# Side-chain swaps in a nanobody against a bacterial EthD domain-containing protein

Target, an EthD domain-containing protein: MIKISFLYPHSKGGKFDMDYYLQRHMPRAIALFGAHPGYRGVAVERGLGAGAPGSDPAFTVMCHFLFESVPDFVAAAKAAGNELQLDIPNYTDAVPVVQISEVLTIG

Starting nanobody, numbered sequentially along the chain: EVQLVESGGGLVQPGGSLTLSCAASGFTSSSLGFAWYRQAPGKKRELVAFIYSDGGTIYMDSVKGRFTISRDNAKNSVYLQMNSLRAEDTAVYYCAALRARILRASWGQGTLVTVSS

Structure prediction before any mutation:
């Protein structure tokens, strides 16, 4: 099982339209990726802070997709990824940091 | 738990029409939208149409102008009107509901559409 994380860096004065993201962008992403048999789910997280009390979070929003394998994600992204990438300016001016991880344990 | 039941599939000639229905039950407040998917034998499942909770729609290019997705919130139902059907529209059609809190689809059992002379 692999996780694909889209991490939206926090910046002072940066924009993130959470209503558009949750009501327009994410349903579209789920509908497009969810067609692929290797899709397993997604989690969306709002940053609450960093480790120090009262500190700004490193990431305003994090999105984590779950797929069975990297080839499964690559196939889904080839079909849908450009459309979803073009939608990013509609909800944020941040450039997401993208990481692909293997899920080694679950707690 | 959302339960989805598709109906309205069948055998139809090329150029004909069908209406697919999807009845949803089990909850009412968390849906982000509904989708129709299809899977032809030996093919990957593909998104056909999507309708947002506010009524906005998305269609795959090959069905634009021929298919219409709609919803009736009072009946908790979703429809796919299929016109000008072609042999390549032959597939099992699935209804799905996208749930807001867990951001995943719940699926129905599917309904077969066969377009053949």

All structures and binding effects described here are computed, and none has been measured.

## Round 1: positions 32, 56 and 98

Three swaps enter the nanobody together: leucine 32 to asparagine, glycine 56 to tryptophan and leucine 98 to isoleucine. Computed binding stays about level.

In the CDR1 loop, Asn32 gives up leucine's contact with target Pro27. In CDR3, Leu98 lies against the target's Pro27, Ile30 and Ala31, whereas Ile98 keeps only Ile30. Trp56 in CDR2 merely grazes target Arg24, as glycine does. The contacts do not explain why the lost packing costs so little. The starting sequence remains the working design.

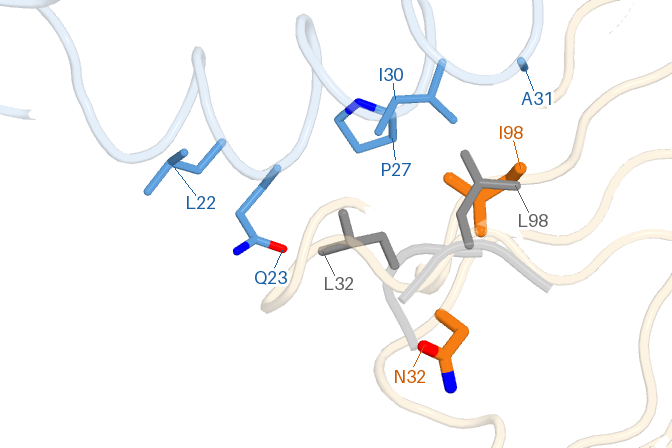
Leucine 98 to isoleucine and leucine 32 to asparagine, with old side chains in gray, new ones in orange and target residues, including Pro27, Ile30 and Ala31, in blue. These views use one predicted model apiece and draw its polar contacts as dashes; some don't hold up in repeat predictions, and the text doesn't count them.

## Round 2: position 52

Swapping tyrosine 52 to histidine in CDR2 is predicted to destabilize the complex.

The binder's Tyr52 hydrogen-bonds to the backbone of target Arg24 and rests against Arg24 and Pro27. Histidine is shorter and may be unable to do both jobs. The variant cannot be placed reliably on the target, so its contacts are unknown. Tyrosine stays.

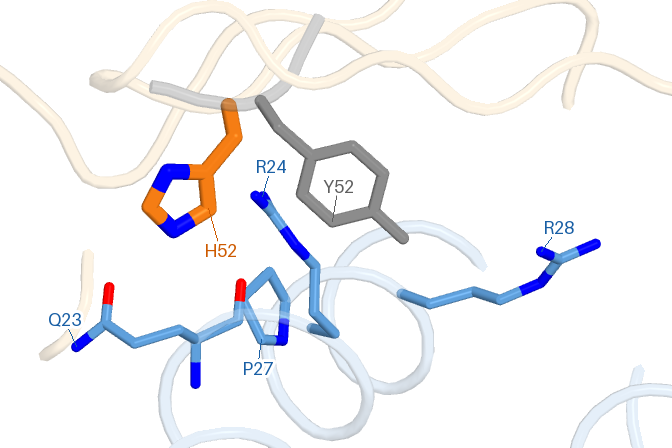
Tyrosine 52 to histidine, beside target Gln23, Arg24, Pro27 and Arg28.

## Round 3: position 53

Changing serine 53 to threonine in CDR2 leaves the prediction essentially unchanged.

Both small hydroxyl side chains only brush target Gln23, so the added methyl group probably has little to engage. Elsewhere, the binder's Leu103 loses contact with target Ile30 at no evident cost. The swap is not kept.

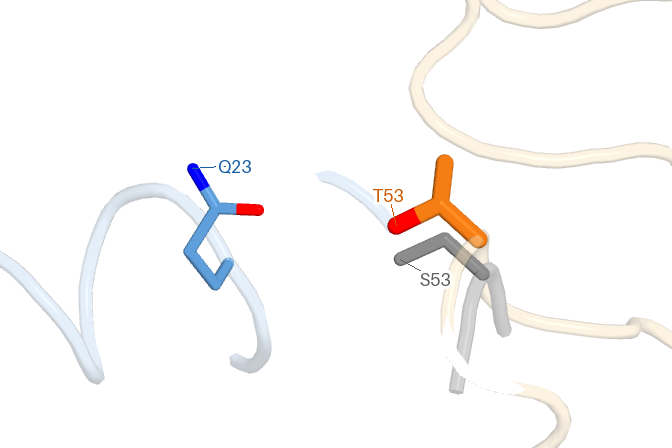
Serine 53 to threonine, near target Gln23.

## Round 4: position 98

With leucine 98 to lysine, the nanobody is expected to be a weaker binder.

Leu98 covers a nonpolar patch of target helix formed by Pro27, Ile30 and Ala31. Lysine would bring a charge there, and removing a charge from water without a partner is costly. That is a likely explanation, although the variant's binding geometry is uncertain. The working design keeps leucine.

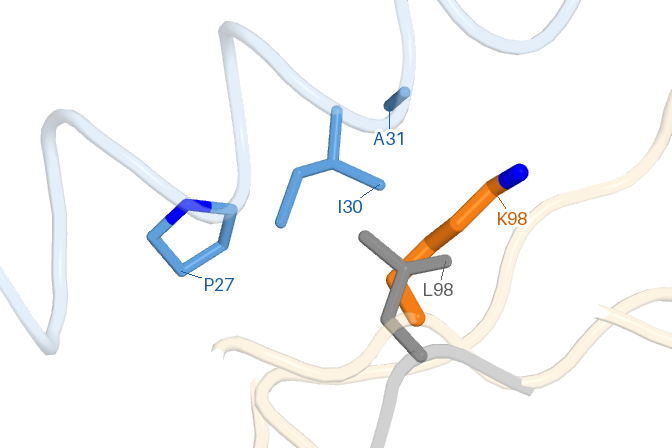
Leucine 98 to lysine, overlaid on the earlier design's pose beside target Pro27, Ile30 and Ala31.

## Round 5: positions 52, 58 and 103

This round combines tyrosine 52 to arginine, isoleucine 58 to arginine and leucine 103 to phenylalanine. The variant comes out behind in the prediction and is dropped.

In the working design, Tyr52 meets target Arg24 and Pro27, Ile58 meets target Arg28, and Leu103 meets target Ile30 and Val44. The new arginines may be repelled by the target's own, and phenylalanine may crowd its site. No dependable arrangement emerges, and no single swap can be blamed.

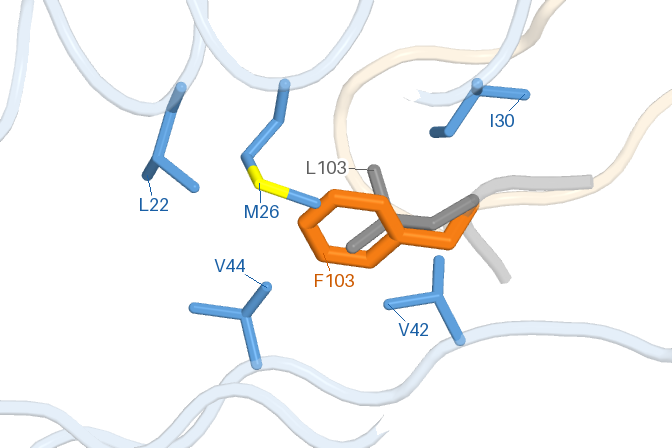
Leucine 103 to phenylalanine, overlaid on the earlier pose among target Leu22, Met26, Ile30, Val42 and Val44.

## Round 6: position 52

The swap is tyrosine 52 to glutamine, and computed binding goes down.

Glutamine can form hydrogen bonds but has no broad ring to lay against target Arg24 and Pro27, and the model cannot settle where this variant sits. Together with the histidine result, this suggests that the site favors tyrosine's combination of reach, ring and hydroxyl. Tyr52 is retained.

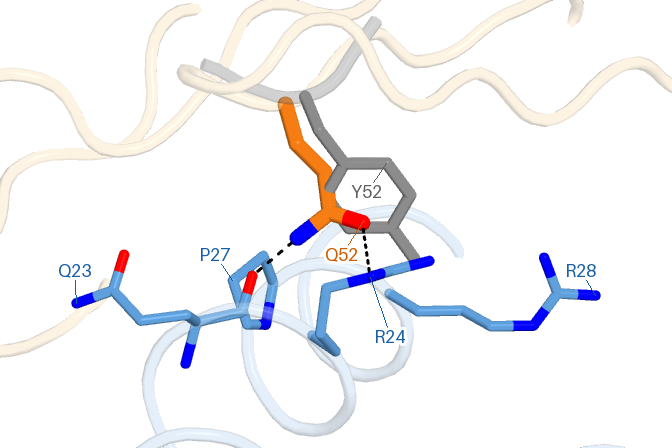
Tyrosine 52 to glutamine, with target Gln23, Arg24, Pro27 and Arg28.

## Round 7: positions 32, 50 and 54

Together, leucine 32 to isoleucine, phenylalanine 50 to valine and aspartate 54 to phenylalanine are predicted to destabilize the complex.

The binder's Leu32 and Phe50 both touch target Pro27, Phe50 also covers target Ala31, and Asp54 forms a salt bridge with target Arg24. Val50 offers less surface, and Phe54 cannot pair with a charge. Either loss could matter, but the swaps are not separated and the new pose is unreliable. None is kept.

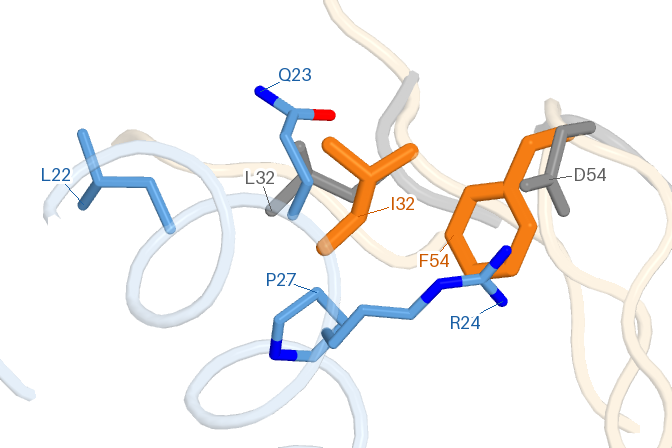
Leucine 32 to isoleucine and aspartate 54 to phenylalanine, overlaid on the earlier pose near target Gln23, Arg24 and Pro27.

## Round 8: position 53

Serine 53 to arginine comes out ahead in the prediction.

Like serine, arginine only skims target Gln23. The differences appear in CDR3, where the binder's Ile102 gains a backbone-to-backbone hydrogen bond with Val42 on a target strand and meets target Ala43 and Leu66. Its neighbor Leu103 lets go of target Ile30. The benefit may be indirect, since the local contacts do not account for it. Arg53 joins the working design.

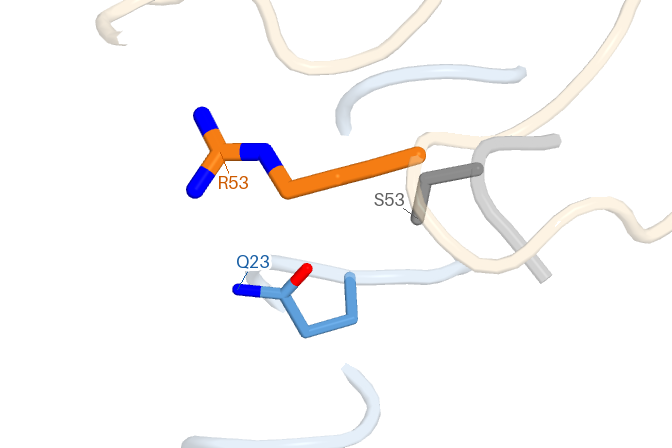
Serine 53 to arginine, near target Gln23.

## Round 9: position 105

Alanine 105 to leucine, in CDR3, is predicted to stabilize the complex.

Alanine makes no lasting contact, while leucine reaches target Ile30 and Gly34. The nanobody also shifts: its Leu103 gains target Ile30 and Val42, and its Trp107 gains target Ala35. In exchange, its Tyr37 leaves target Gly34, its Leu98 leaves target Ala31, and its Ile102 loses the backbone hydrogen bond. The new nonpolar packing plausibly outweighs these losses. Leu105 is carried forward.

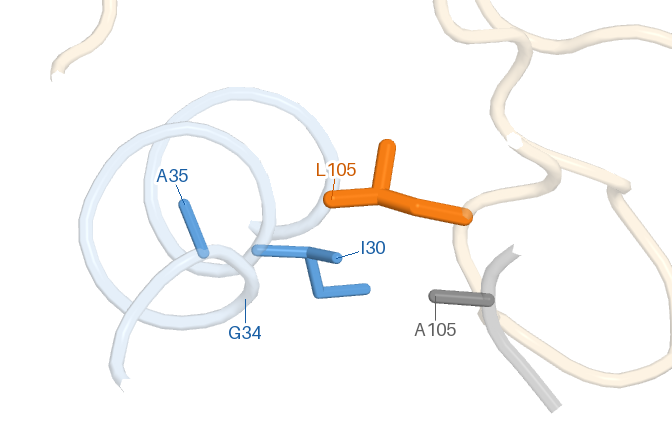
Alanine 105 to leucine, with the old binder overlaid on the new pose beside target Ile30, Gly34 and Ala35.

## Round 10: position 104

After the CDR3 swap of arginine 104 to tyrosine, computed binding goes down.

Arg104 has only a glancing contact with target Arg40, and tyrosine finds no consistent partner. The binder's Tyr37 even gains packing against target Ala31, so the contacts leave this result unexplained. Arg104 stays.

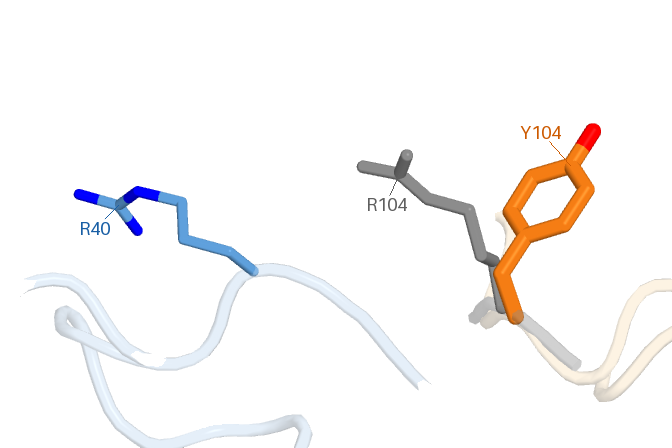
Arginine 104 to tyrosine, near target Arg40.

## Round 11: position 58

Changing isoleucine 58 to proline in CDR2 is expected to give a weaker binder.

Both residues lie against target Arg28, so no partner is lost. Proline, however, has less reach, restricts the backbone and lacks an amide hydrogen, any of which might impair the fit. The swap is set aside.

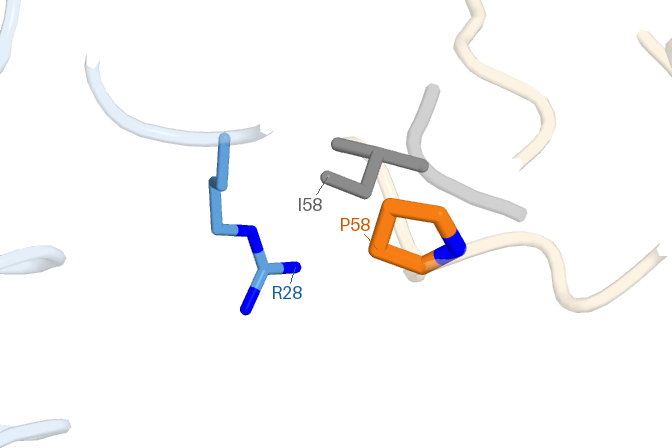
Isoleucine 58 to proline, beside target Arg28.

## Round 12: position 58

With isoleucine 58 to phenylalanine, computed binding goes up.

The partner is still target Arg28, but an aromatic face can suit arginine's long chain and flat, charged tip. Two framework residues of the binder also gain contacts, Tyr37 with target Ala31 and Met60 with target Leu32. This particular ring may help the surrounding surface sit closer to the helix. The working design takes Phe58.

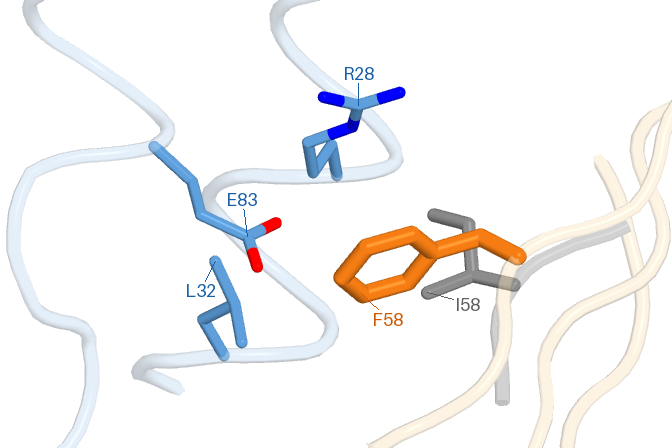
Isoleucine 58 to phenylalanine, with target Arg28, Leu32 and Glu83.

## Round 13: position 58

Phenylalanine 58 to tyrosine comes out behind in the prediction.

Either ring rests on target Arg28, so being aromatic is evidently not enough. Tyrosine's extra hydroxyl may be awkward to accommodate or costly to remove from water, though the contacts show no difference. Phe58 remains.

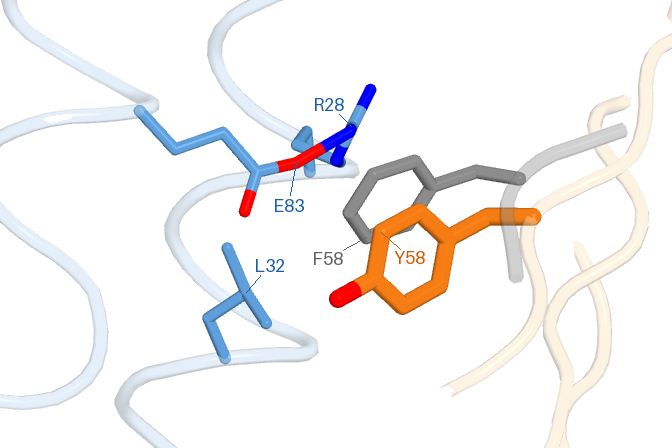
Phenylalanine 58 to tyrosine, with target Arg28, Leu32 and Glu83.

## Round 14: position 29

Swapping serine 29 to phenylalanine in CDR1 makes no appreciable difference to predicted binding.

Neither residue holds a contact with the target. Elsewhere, the binder's Leu103 picks up target Met26 while the binder's Leu32 loses target Pro27, changes that may offset each other. The working design is left as it is.

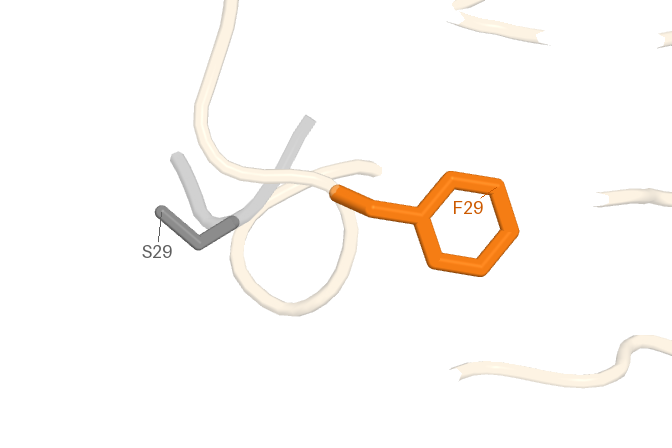
Serine 29 to phenylalanine, with the old binder overlaid on the new pose and no target residue near enough to draw.

## Round 15: positions 29, 53 and 100

Serine 29 to phenylalanine now comes with arginine 53 to threonine and alanine 100 to valine. The combination is expected to be a stronger binder.

Phe29 still has no stable partner, and Thr53 gives up arginine's faint contact with target Gln23. In CDR3, Val100 lightly touches target Leu22, Gln23 and Pro27, where alanine has no regular contact. The binder's Leu103 gains target Met26 and Pro27, while its Leu32 and Tyr37 lose packing against target Pro27 and Ala31, respectively.

Because Phe29 and Thr53 each roughly match serine in earlier rounds, Val100 is a plausible contributor, but it is never tested alone. All three swaps are kept.

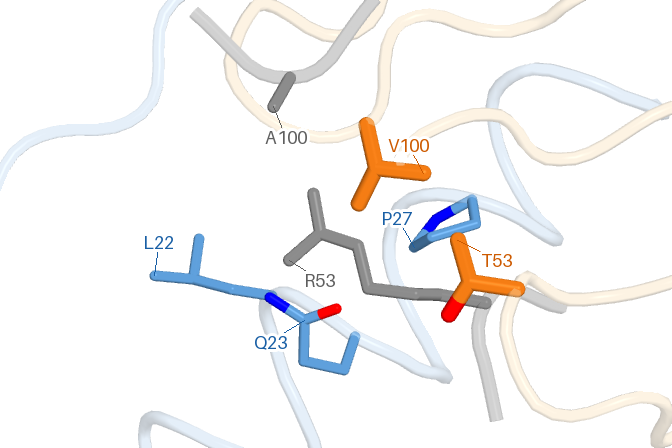
Alanine 100 to valine and arginine 53 to threonine, near target Leu22, Gln23 and Pro27.

## Round 16: positions 50, 52 and 58

The swaps are phenylalanine 50 to isoleucine, tyrosine 52 to asparagine and phenylalanine 58 to tyrosine. This variant comes out far behind in the prediction.

It removes two rings that together cover target Arg24, Pro27 and Ala31, and it repeats the unfavorable tyrosine beside target Arg28. The penalties probably accumulate, though their shares are unknown and the modelled complex is too uncertain to show new contacts. The swaps are discarded.

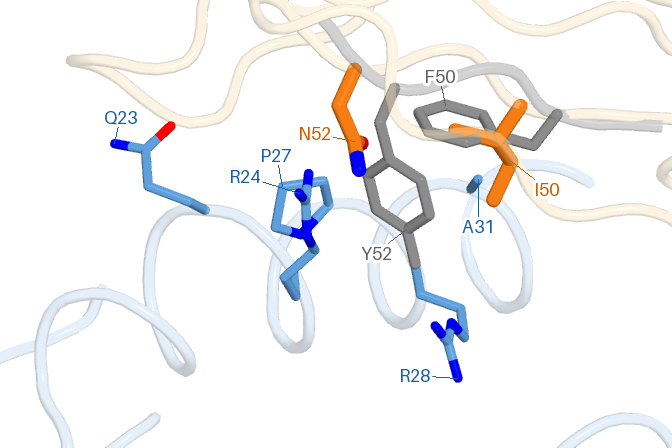
Tyrosine 52 to asparagine and phenylalanine 50 to isoleucine, with target Arg24, Pro27, Arg28 and Ala31.

## What the predictions favor

The best design of the series is the working design from round 15. It differs from the start by Phe29, Thr53, Phe58, Val100 and Leu105, comes out far ahead of it in the prediction, and has a confidently modelled interface.

Final sequence: EVQLVESGGGLVQPGGSLTLSCAASGFTFSSLGFAWYRQAPGKKRELVAFIYTDGGTFYMDSVKGRFTISRDNAKNSVYLQMNSLRAEDTAVYYCAALRVRILRLSWGQGTLVTVSS

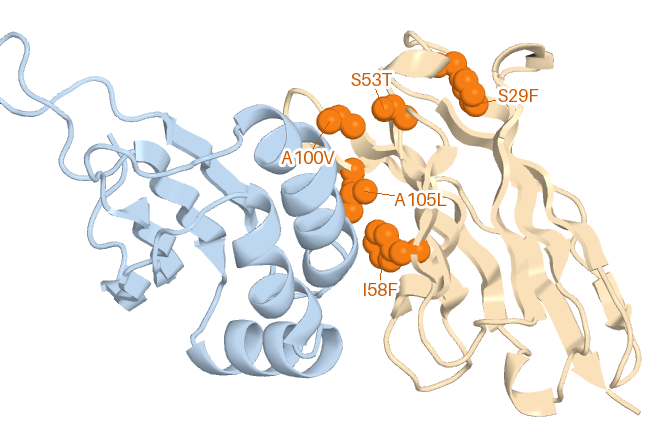
The whole final complex, with the target in pale blue, the binder in pale orange and side chains that differ from the start as orange spheres.

The predictions favor a nonpolar cover over the target's helical surface around Pro27, Ile30 and Ala31. The binder supplies it through Phe50 and the CDR3 leucines 98, 103 and 105, with Val100 at the margin. Its framework residues Leu47, Met60 and Trp107 extend the cover toward target Leu32 and Ala35, while its Tyr37 hydrogen-bonds to the backbone of target Ala31.

Two target arginines call for more specific partners. Arg24 takes a backbone hydrogen bond from the binder's Tyr52 and a salt bridge from its Asp54. For Arg28, phenylalanine is the best of the residues tried at binder position 58.

The predictions argue against a lysine at binder position 98, shorter polar residues at 52, proline or tyrosine at 58, and tyrosine in place of Arg104. Combinations that shrink Phe50, remove Asp54 or set arginines opposite the target's own also fare poorly. The favored binder keeps its CDR2 rings and salt bridge and fills out the CDR3 contact with aliphatic side chains.